A binder for the Rhodococcus anti-sigma factor antagonist faces a mixed chemical problem. The site is largely helical, with oily leucine, isoleucine and valine side chains lying among small hydroxyl groups and charged residues. Covering the oily groups shields them from water, but any polar group buried along with them needs a new partner.

Target sequence: MTTEPSGRQFHAQVTRDGHVTILTVSGELDVSTVRNLADTARPVAESAEAGLVVDLSDVRFLASSAITELVRTHEHLPAAATMALVAVNNQVVLPIQLSGIDRVMSTFASIPAAVDYIRDRAQAARS

Starting binder: QFDFSDPEFLKQVIEFLIDLIEELEEFIKGKNKFGKNFSKKFIEAMLENLKEALKFIKEYLHHQ

Co-folded model of the target and the binder:
């Protein structure tokens, strides 16, 4: 009988809802996976239109190196674009709150809420 | 779920904050590879807030 090795699991998927890009990430986000996150998230952020939602709802662990990468990803956004996070798991929500990045990347409990926020900010910027 | 009266939990928060501060200080001191053009002011503000939070939590833990 074989057992699969326990290892780092990282998966990322990109979808769109109109002019809002949604990057869905799962697994553990730490020093061993942060480069994989960067390789996906930075180009996605550069290509964003109204904004980027990073969905962390399936992330099991968020280390300090992942917080730093979210900051770097934010710096790749076009100037008028907005970045928002989706997080519900306390193992993810607490690091976001402790770091204070939720002051810059508003954090929501659902993708629809995050998308609505980005649309509202995009509309306000055009007024 | 998070218990701020638990000293072991507070120690974990302190360790996370120390690690994050170190990451961000290296981010700022990185030469031309990271964040040079657009992130410095943001990271400096973040560092100020984190150092303040770390100081507060250390003092709170020491008065337990």
């Amino acid at each position: 009988m074989t057992t699969e090795p326990s290892g780092r699991q990282f998966h990322a998927q990109v979808t769109r809802d109109g002019h809002v890009t949604i990057l869905t990430v799962s697994g553990e986000l730490d020093v061993s996976t942060v480069r994989n996150l960067a390789d996906t998230a930075r180009p996605v952020a550069e290509s964003a239109e109204a904004g980027l939602v990073v969905d962390l709802s399936d992330v099991r662990f968020l280390a300090s190196s992942a917080i730093t990468e979210l900051v770097r990803t934010h710096e790749h956004l076009p100037a008028a674009a907005t970045m928002a996070l989706v997080a519900v798991n306390n193992q993810v929500v607490l690091p976001i709150q402790l770091s204070g990045i939720d002051r810059v990347m508003s954090t929501f409990a659902s993708i629809p809420a995050a998308v609505d926020y980005i649309r509202d900010r995009a509309q306000a910027a055009r007024s | 779920q998070f218990d701020f009266s638990d000293p072991e939990f507070l120690k974990q928060v302190i360790e996370f904050l120390i690690d994050l501060i170190e990451e961000l200080e290296e981010f700022i001191k990185g030469k031309n590879k990271f964040g040079k053009n657009f992130s410095k002011k943001f990271i400096e503000a973040m560092l100020e807030n984190l150092k303040e939070a770390l100081k507060f939590i250390k003092e709170y833990l020491h008065h337990q």

The binder has 64 residues and meets the target with two helices. Its first helix lays F9, V13, F16, L20 and F27 along a surface running from target L94 and L98 to V71 and R72, while its second adds F42, I43, M46 and L50. Every structure and binding outcome here comes from computation rather than experiment. Each trial edits the best binder so far, called the working design, and is compared with it.

## Trial 1: Positions 20, 27 and 34

L to A at position 20, F to L at 27 and F to K at 34 are together predicted to be neutral. In the first helix, L20 lies against target S64, I67 and S99, F27 covers T68, V71 and R72, and F34 has no steady partner. The variant cannot be placed reliably, so contacts do not explain why it tolerates losing this bulk. The working design stays.

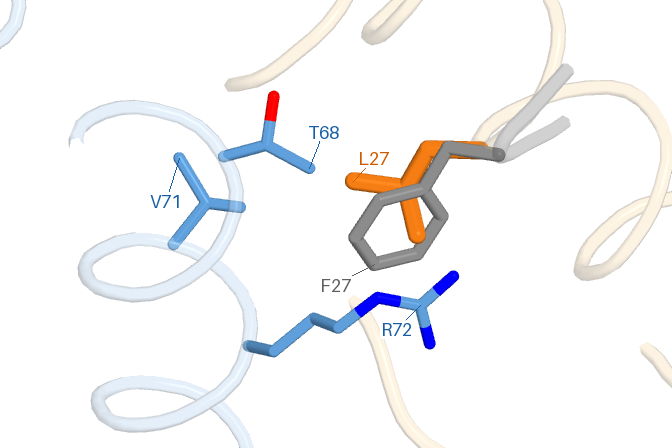
F to L at position 27 near target T68, V71 and R72, with the old side chain gray, the new one orange and target residues blue. The close-ups each come from a single predicted structure, whose polar contacts are dashed; the text goes by what most predictions agree on, which may be fewer bonds.

## Trial 2: Position 50

L to T at position 50 is predicted to be beneficial. Leucine in the second helix rests on target S99, whereas threonine only grazes L98 and S99. Meanwhile, binder L17 reaches target L98, and binder E23 gains contact with target S64 and a hydrogen bond to T68. The smaller side chain may let the first helix settle closer. T50 is kept.

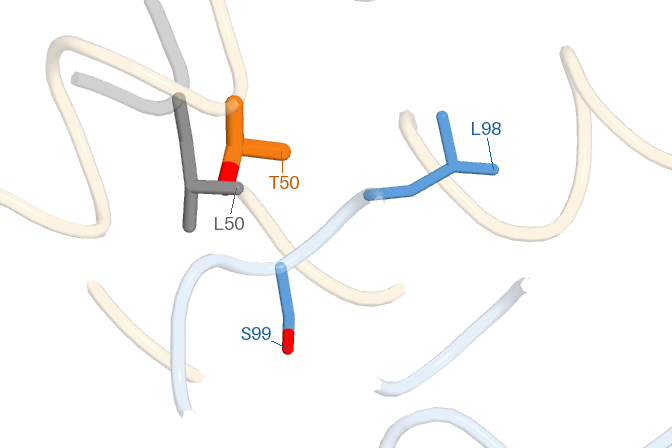
L to T at position 50, beside target L98 and S99.

## Trial 3: Positions 17 and 20

L to F at position 17 with L to R at 20 gives a large predicted loss and is dropped. These leucines cover target L98 and the patch around I67, respectively, and no dependable bound arrangement emerges without them. Burying a charge or crowding in a ring could each be responsible.

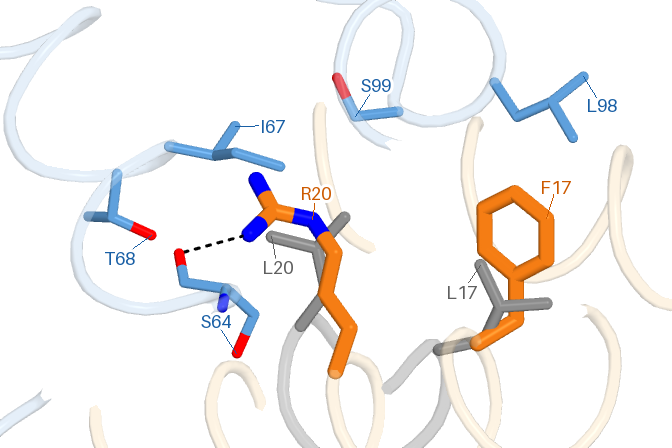
L to R at position 20 and L to F at 17, near target S64, I67, L98 and S99.

## Trial 4: Positions 1, 27 and 43

Q to M at position 1, F to A at 27 and I to V at 43 are expected to hurt. Binder Q1 only brushes target N90, but F27 and I43 both meet target V71, from different helices. Shrinking both may uncover that valine, although the new geometry is uncertain. None is kept.

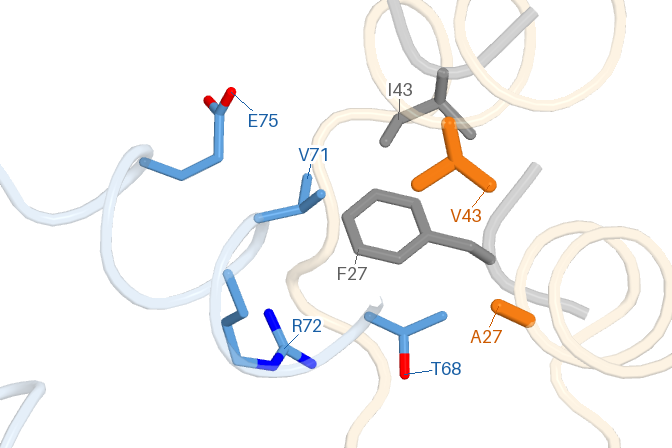
F to A at position 27 and I to V at 43, around target V71 and R72.

## Trial 5: Positions 4, 23 and 24

Combining F to I at position 4, E to V at 23 and L to I at 24 is computed to be unfavorable. Binder F4 and L24 contribute little direct contact, while E23 meets target S64 and S65 and hydrogen-bonds to T68. Valine's side chain cannot accept that bond, a plausible cost, though the new contacts are unresolved. The set is discarded.

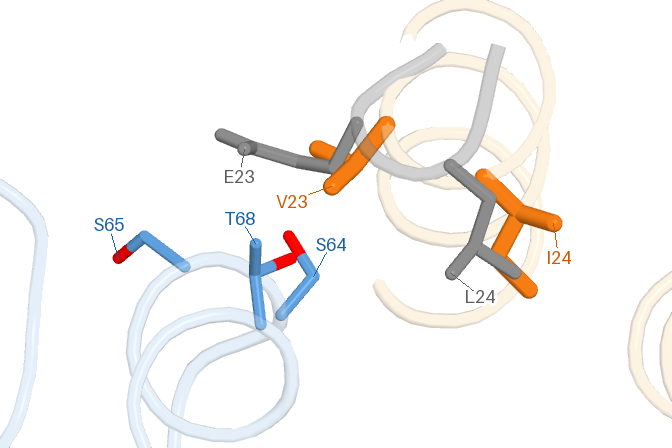
E to V at position 23 and L to I at 24, facing target S64, S65 and T68.

## Trial 6: Position 1

Q to S at position 1 is predicted to be neutral. A glancing contact with target N90 becomes a hydrogen bond from the binder's backbone. At a presumably mobile chain end, such a bond may offer little over water. Q1 remains.

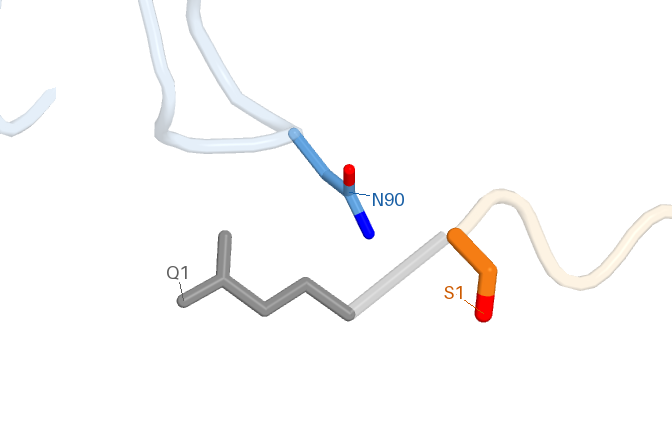
Q to S at position 1 near target N90, with the old binder laid onto the new pose.

## Trial 7: Positions 1 and 46

Q to E at position 1 with M to Q at 46 is predicted to be strongly deleterious. Binder M46 reaches from the second helix to target V71 and S99. Glutamine has a similar length but a polar amide that is costly to bury. That seems the likelier cause, but the edits are not separated and the variant has no trustworthy placement. Both are dropped.

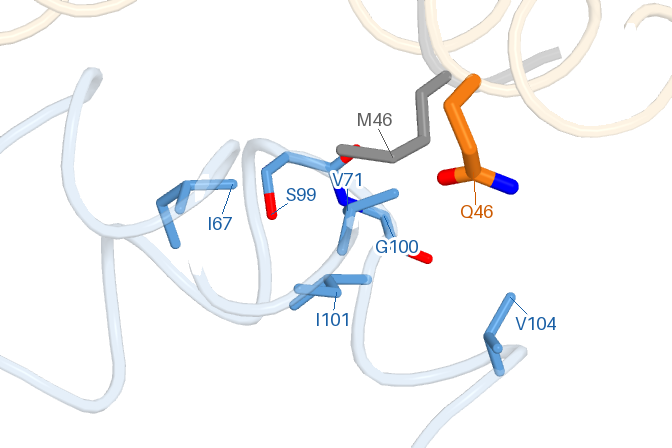
M to Q at position 46, among target V71, S99, I101 and V104.

## Trial 8: Position 16

F to H at position 16 brings a predicted loss. The phenyl ring in the first helix sits against target A63, S64 and P95, and with histidine the complex becomes uncertain. This lone edit suggests that the spot prefers a larger, less polar ring. F16 stays.

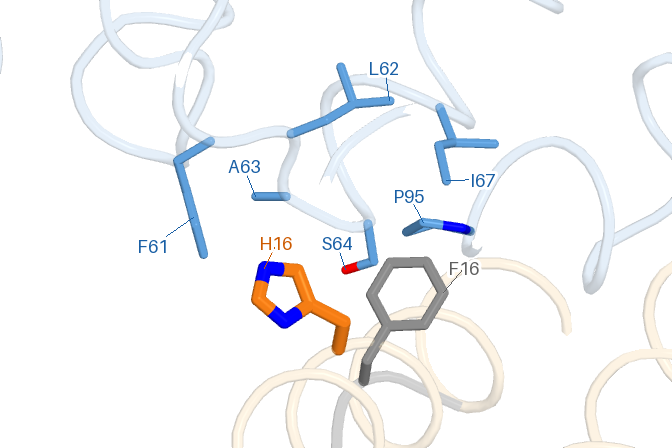
F to H at position 16, beside target A63, S64 and P95.

## Trial 9: Position 23

E to D at position 23 is expected to make little difference. Glutamate hydrogen-bonds to target T68, while the shorter aspartate bonds to S64 and the backbone of S65. This polar patch apparently offers a carboxylate partners at either reach. The working design retains E23.

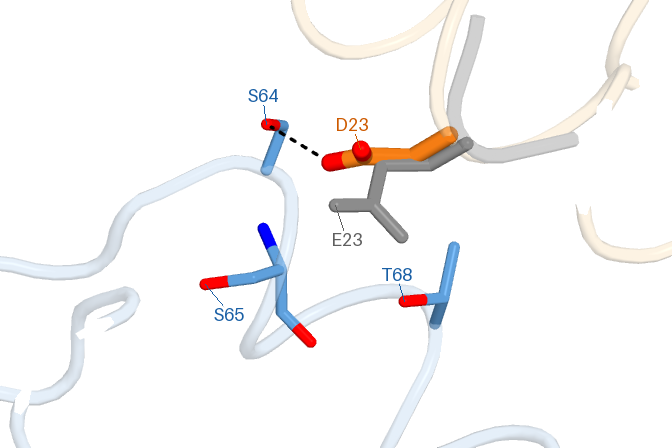
E to D at position 23, near target S64, S65 and T68.

## Trial 10: Position 20

L to V at position 20 is computed to be unfavorable and is set aside. Leucine spans target S64, I67 and S99, while valine yields no reliable model of the complex. Its shorter reach or weaker helix-forming tendency may matter. Size alone is an incomplete explanation, since alanine was tolerated in the first trial's different background.

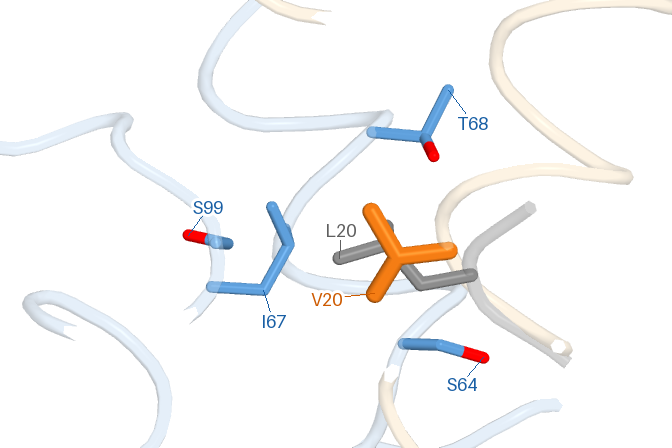
L to V at position 20, facing target S64, I67 and S99.

## Trial 11: Position 2

F to E at position 2 leaves predicted binding about level. The ring's packing against target N90 and L94 gives way to faint contacts with N90 and Q91, while binder F38 gains target H74. Either these changes offset each other or this terminal loop contributes little. F2 remains.

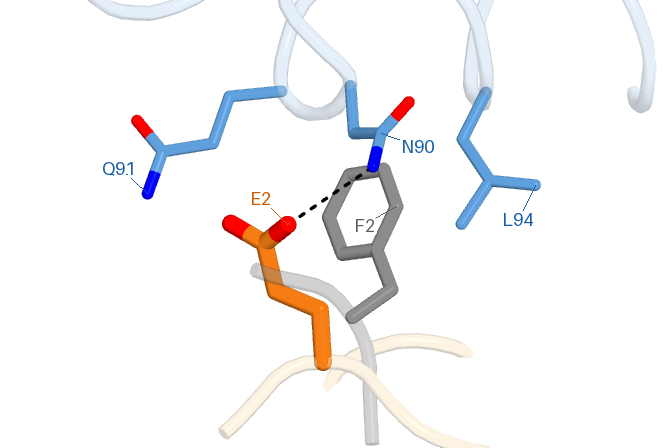
F to E at position 2, near target N90, Q91 and L94.

## Trial 12: Positions 16, 19 and 36

F to S at position 16, D to N at 19 and K to Y at 36 are together predicted to be deleterious. They remove the ring on target P95, alter a light touch on S64 and replace a loop lysine that hydrogen-bonds to the backbone of target E75. The new contacts are unclear, though a cost at position 16 would agree with the histidine result. None carries forward.

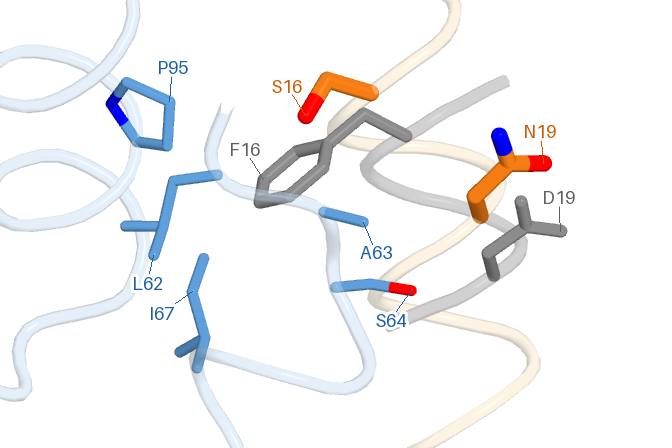
F to S at position 16 and D to N at 19, by target A63, S64 and P95.

## Trial 13: Positions 34 and 50

F to I at position 34 with T to W at 50 is expected to hurt badly. Binder F34 leans on target E75, and T50 skims L98 and S99. No convincing complex results. Since shrinking position 50 helped, tryptophan may wedge the surfaces apart, but position 34 could share the blame. Both edits are rejected.

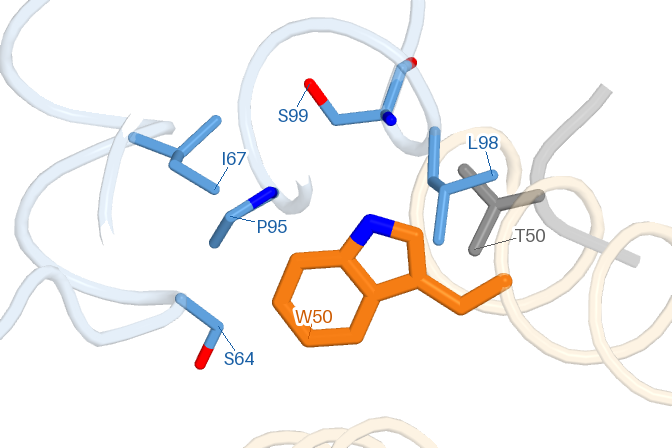
T to W at position 50, near target P95, L98 and S99.

## Trial 14: Position 31

K to Y at position 31 gives a predicted gain. Lysine, late in the first helix, has no steady partner, whereas tyrosine lightly touches target E75, and binder F38 now meets target H74. The ring may help organize this end of the interface, though such modest contacts only partly explain the result. Y31 joins the working design.

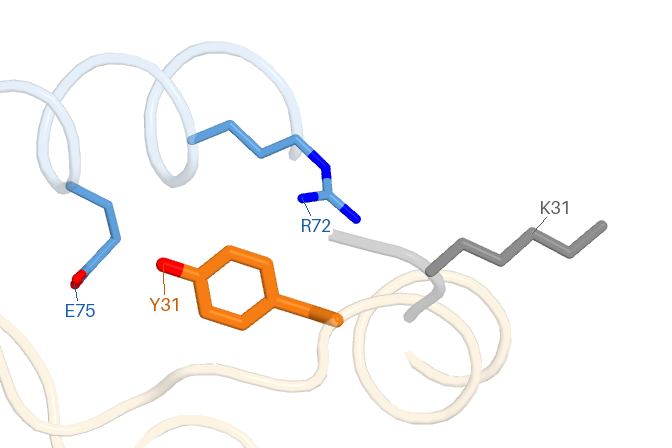
K to Y at position 31 near target R72 and E75, with the old binder laid onto the new pose.

## Trial 15: Positions 27 and 49

F to L at position 27 with N to H at 49 is computed to be favorable. Leucine preserves the contacts with target V71 and R72 and adds T68. In the second helix, where asparagine has no steady partner, histidine hydrogen-bonds to the backbone of target Q97 and L98 and rests against S99 and G100.

Binder M46 also reaches target I101, and E23 gains bonds to target S64 and the S65 backbone, though some packing on S65 and T68 is lost. Backbone groups near a helix end often lack internal partners, making histidine an attractive explanation, but its effect is not isolated. Both edits are kept.

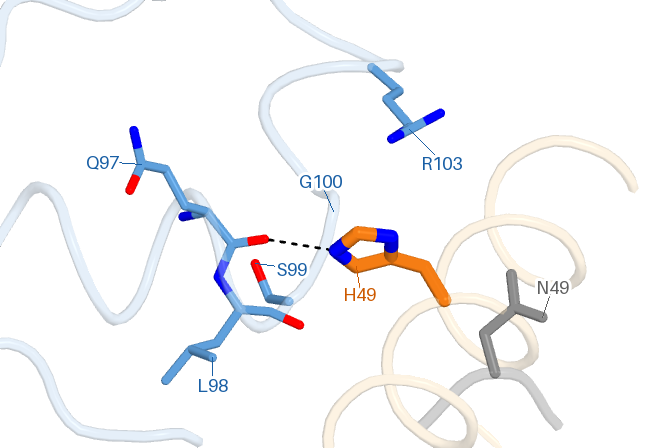
N to H at position 49, beside target Q97, L98, S99 and G100.

## Trial 16: Position 20

L to M at position 20 is predicted to be neutral. Flexible, nonpolar methionine covers the same target S64, I67 and S99 as leucine. Binder E23 loses its hydrogen bonds to target S64, S65 and T68, perhaps offset by new packing from E23 and M46. The edit is not adopted.

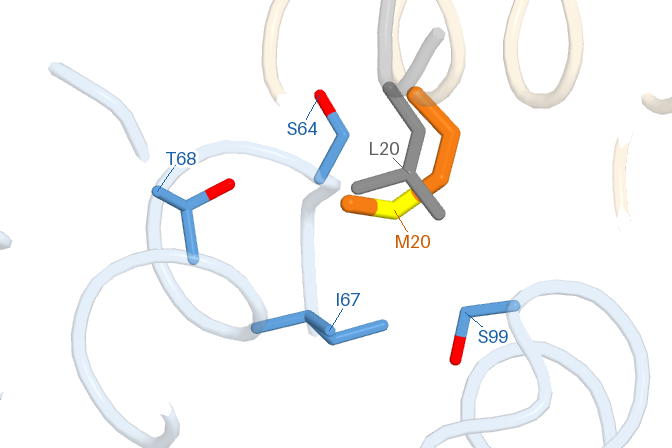
L to M at position 20, facing target S64, I67 and S99.

## Trial 17: Positions 20, 30 and 53

L to M at position 20, G to E at 30 and A to L at 53 are together expected to help. Position 20 keeps its partners. Glutamate replaces a first-helix glycine with no steady contact and forms a salt bridge with target R72. In the second helix, leucine turns alanine's slight touch on target L98 into packing, and binder F2 and V13 join it there, although a few contacts elsewhere lapse.

Because methionine alone was neutral, the charge pair, the fuller cover of L98 or both probably supply the gain. All three edits are kept.

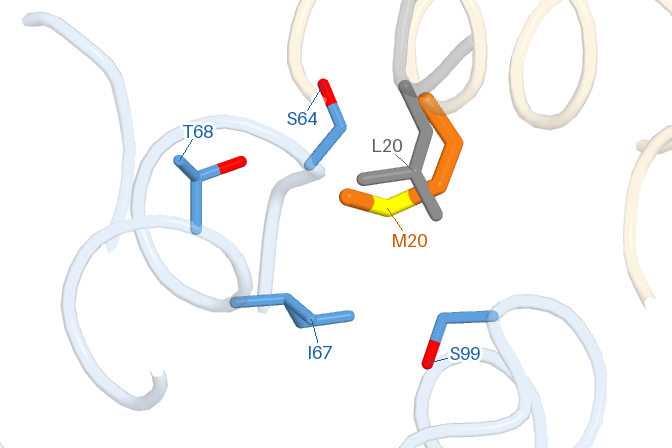
L to M at position 20, near target S64, I67, T68 and S99.

## The resulting design

The working design after trial 17 is the overall best, with a confidently modelled interface and a large predicted gain over the start. It carries M20, L27, E30, Y31, H49, T50 and L53.

Final binder: QFDFSDPEFLKQVIEFLIDMIEELEELIKEYNKFGKNFSKKFIEAMLEHTKELLKFIKEYLHHQ

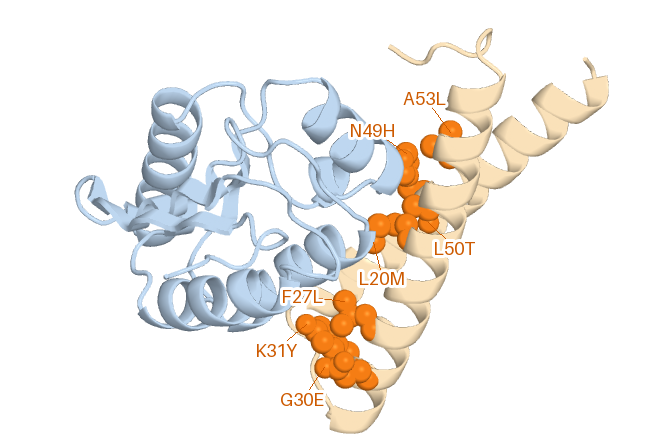
The final complex, with the target pale blue, the binder pale orange and side chains that differ from the start as orange spheres.

## What this target wants

The predictions favor a continuous nonpolar face. Binder V13, L17 and L53 surround target L98, a phenyl ring at position 16 covers target P95, and leucine or methionine at 20 meets target I67. Binder L27, I43 and M46 enclose target V71. Beside target S99, position 50 does better with small threonine than with leucine.

Around this core, the favored designs supply polar partners: a carboxylate at 23 for target S64 and S65, glutamate at 30 for R72, tyrosine at 31 beside E75, and histidine at 49 for the Q97 and L98 backbone. Support for E30, H49 and L53 comes only from combined edits, and single edits at the first two positions change little.

The predictions disfavor histidine at 16 and valine at 20. Combined edits also suggest, less certainly, avoiding a charge at 20, a polar amide at 46, a bulky ring at 50, and the loss of either the carboxylate at 23 or the cover over target V71.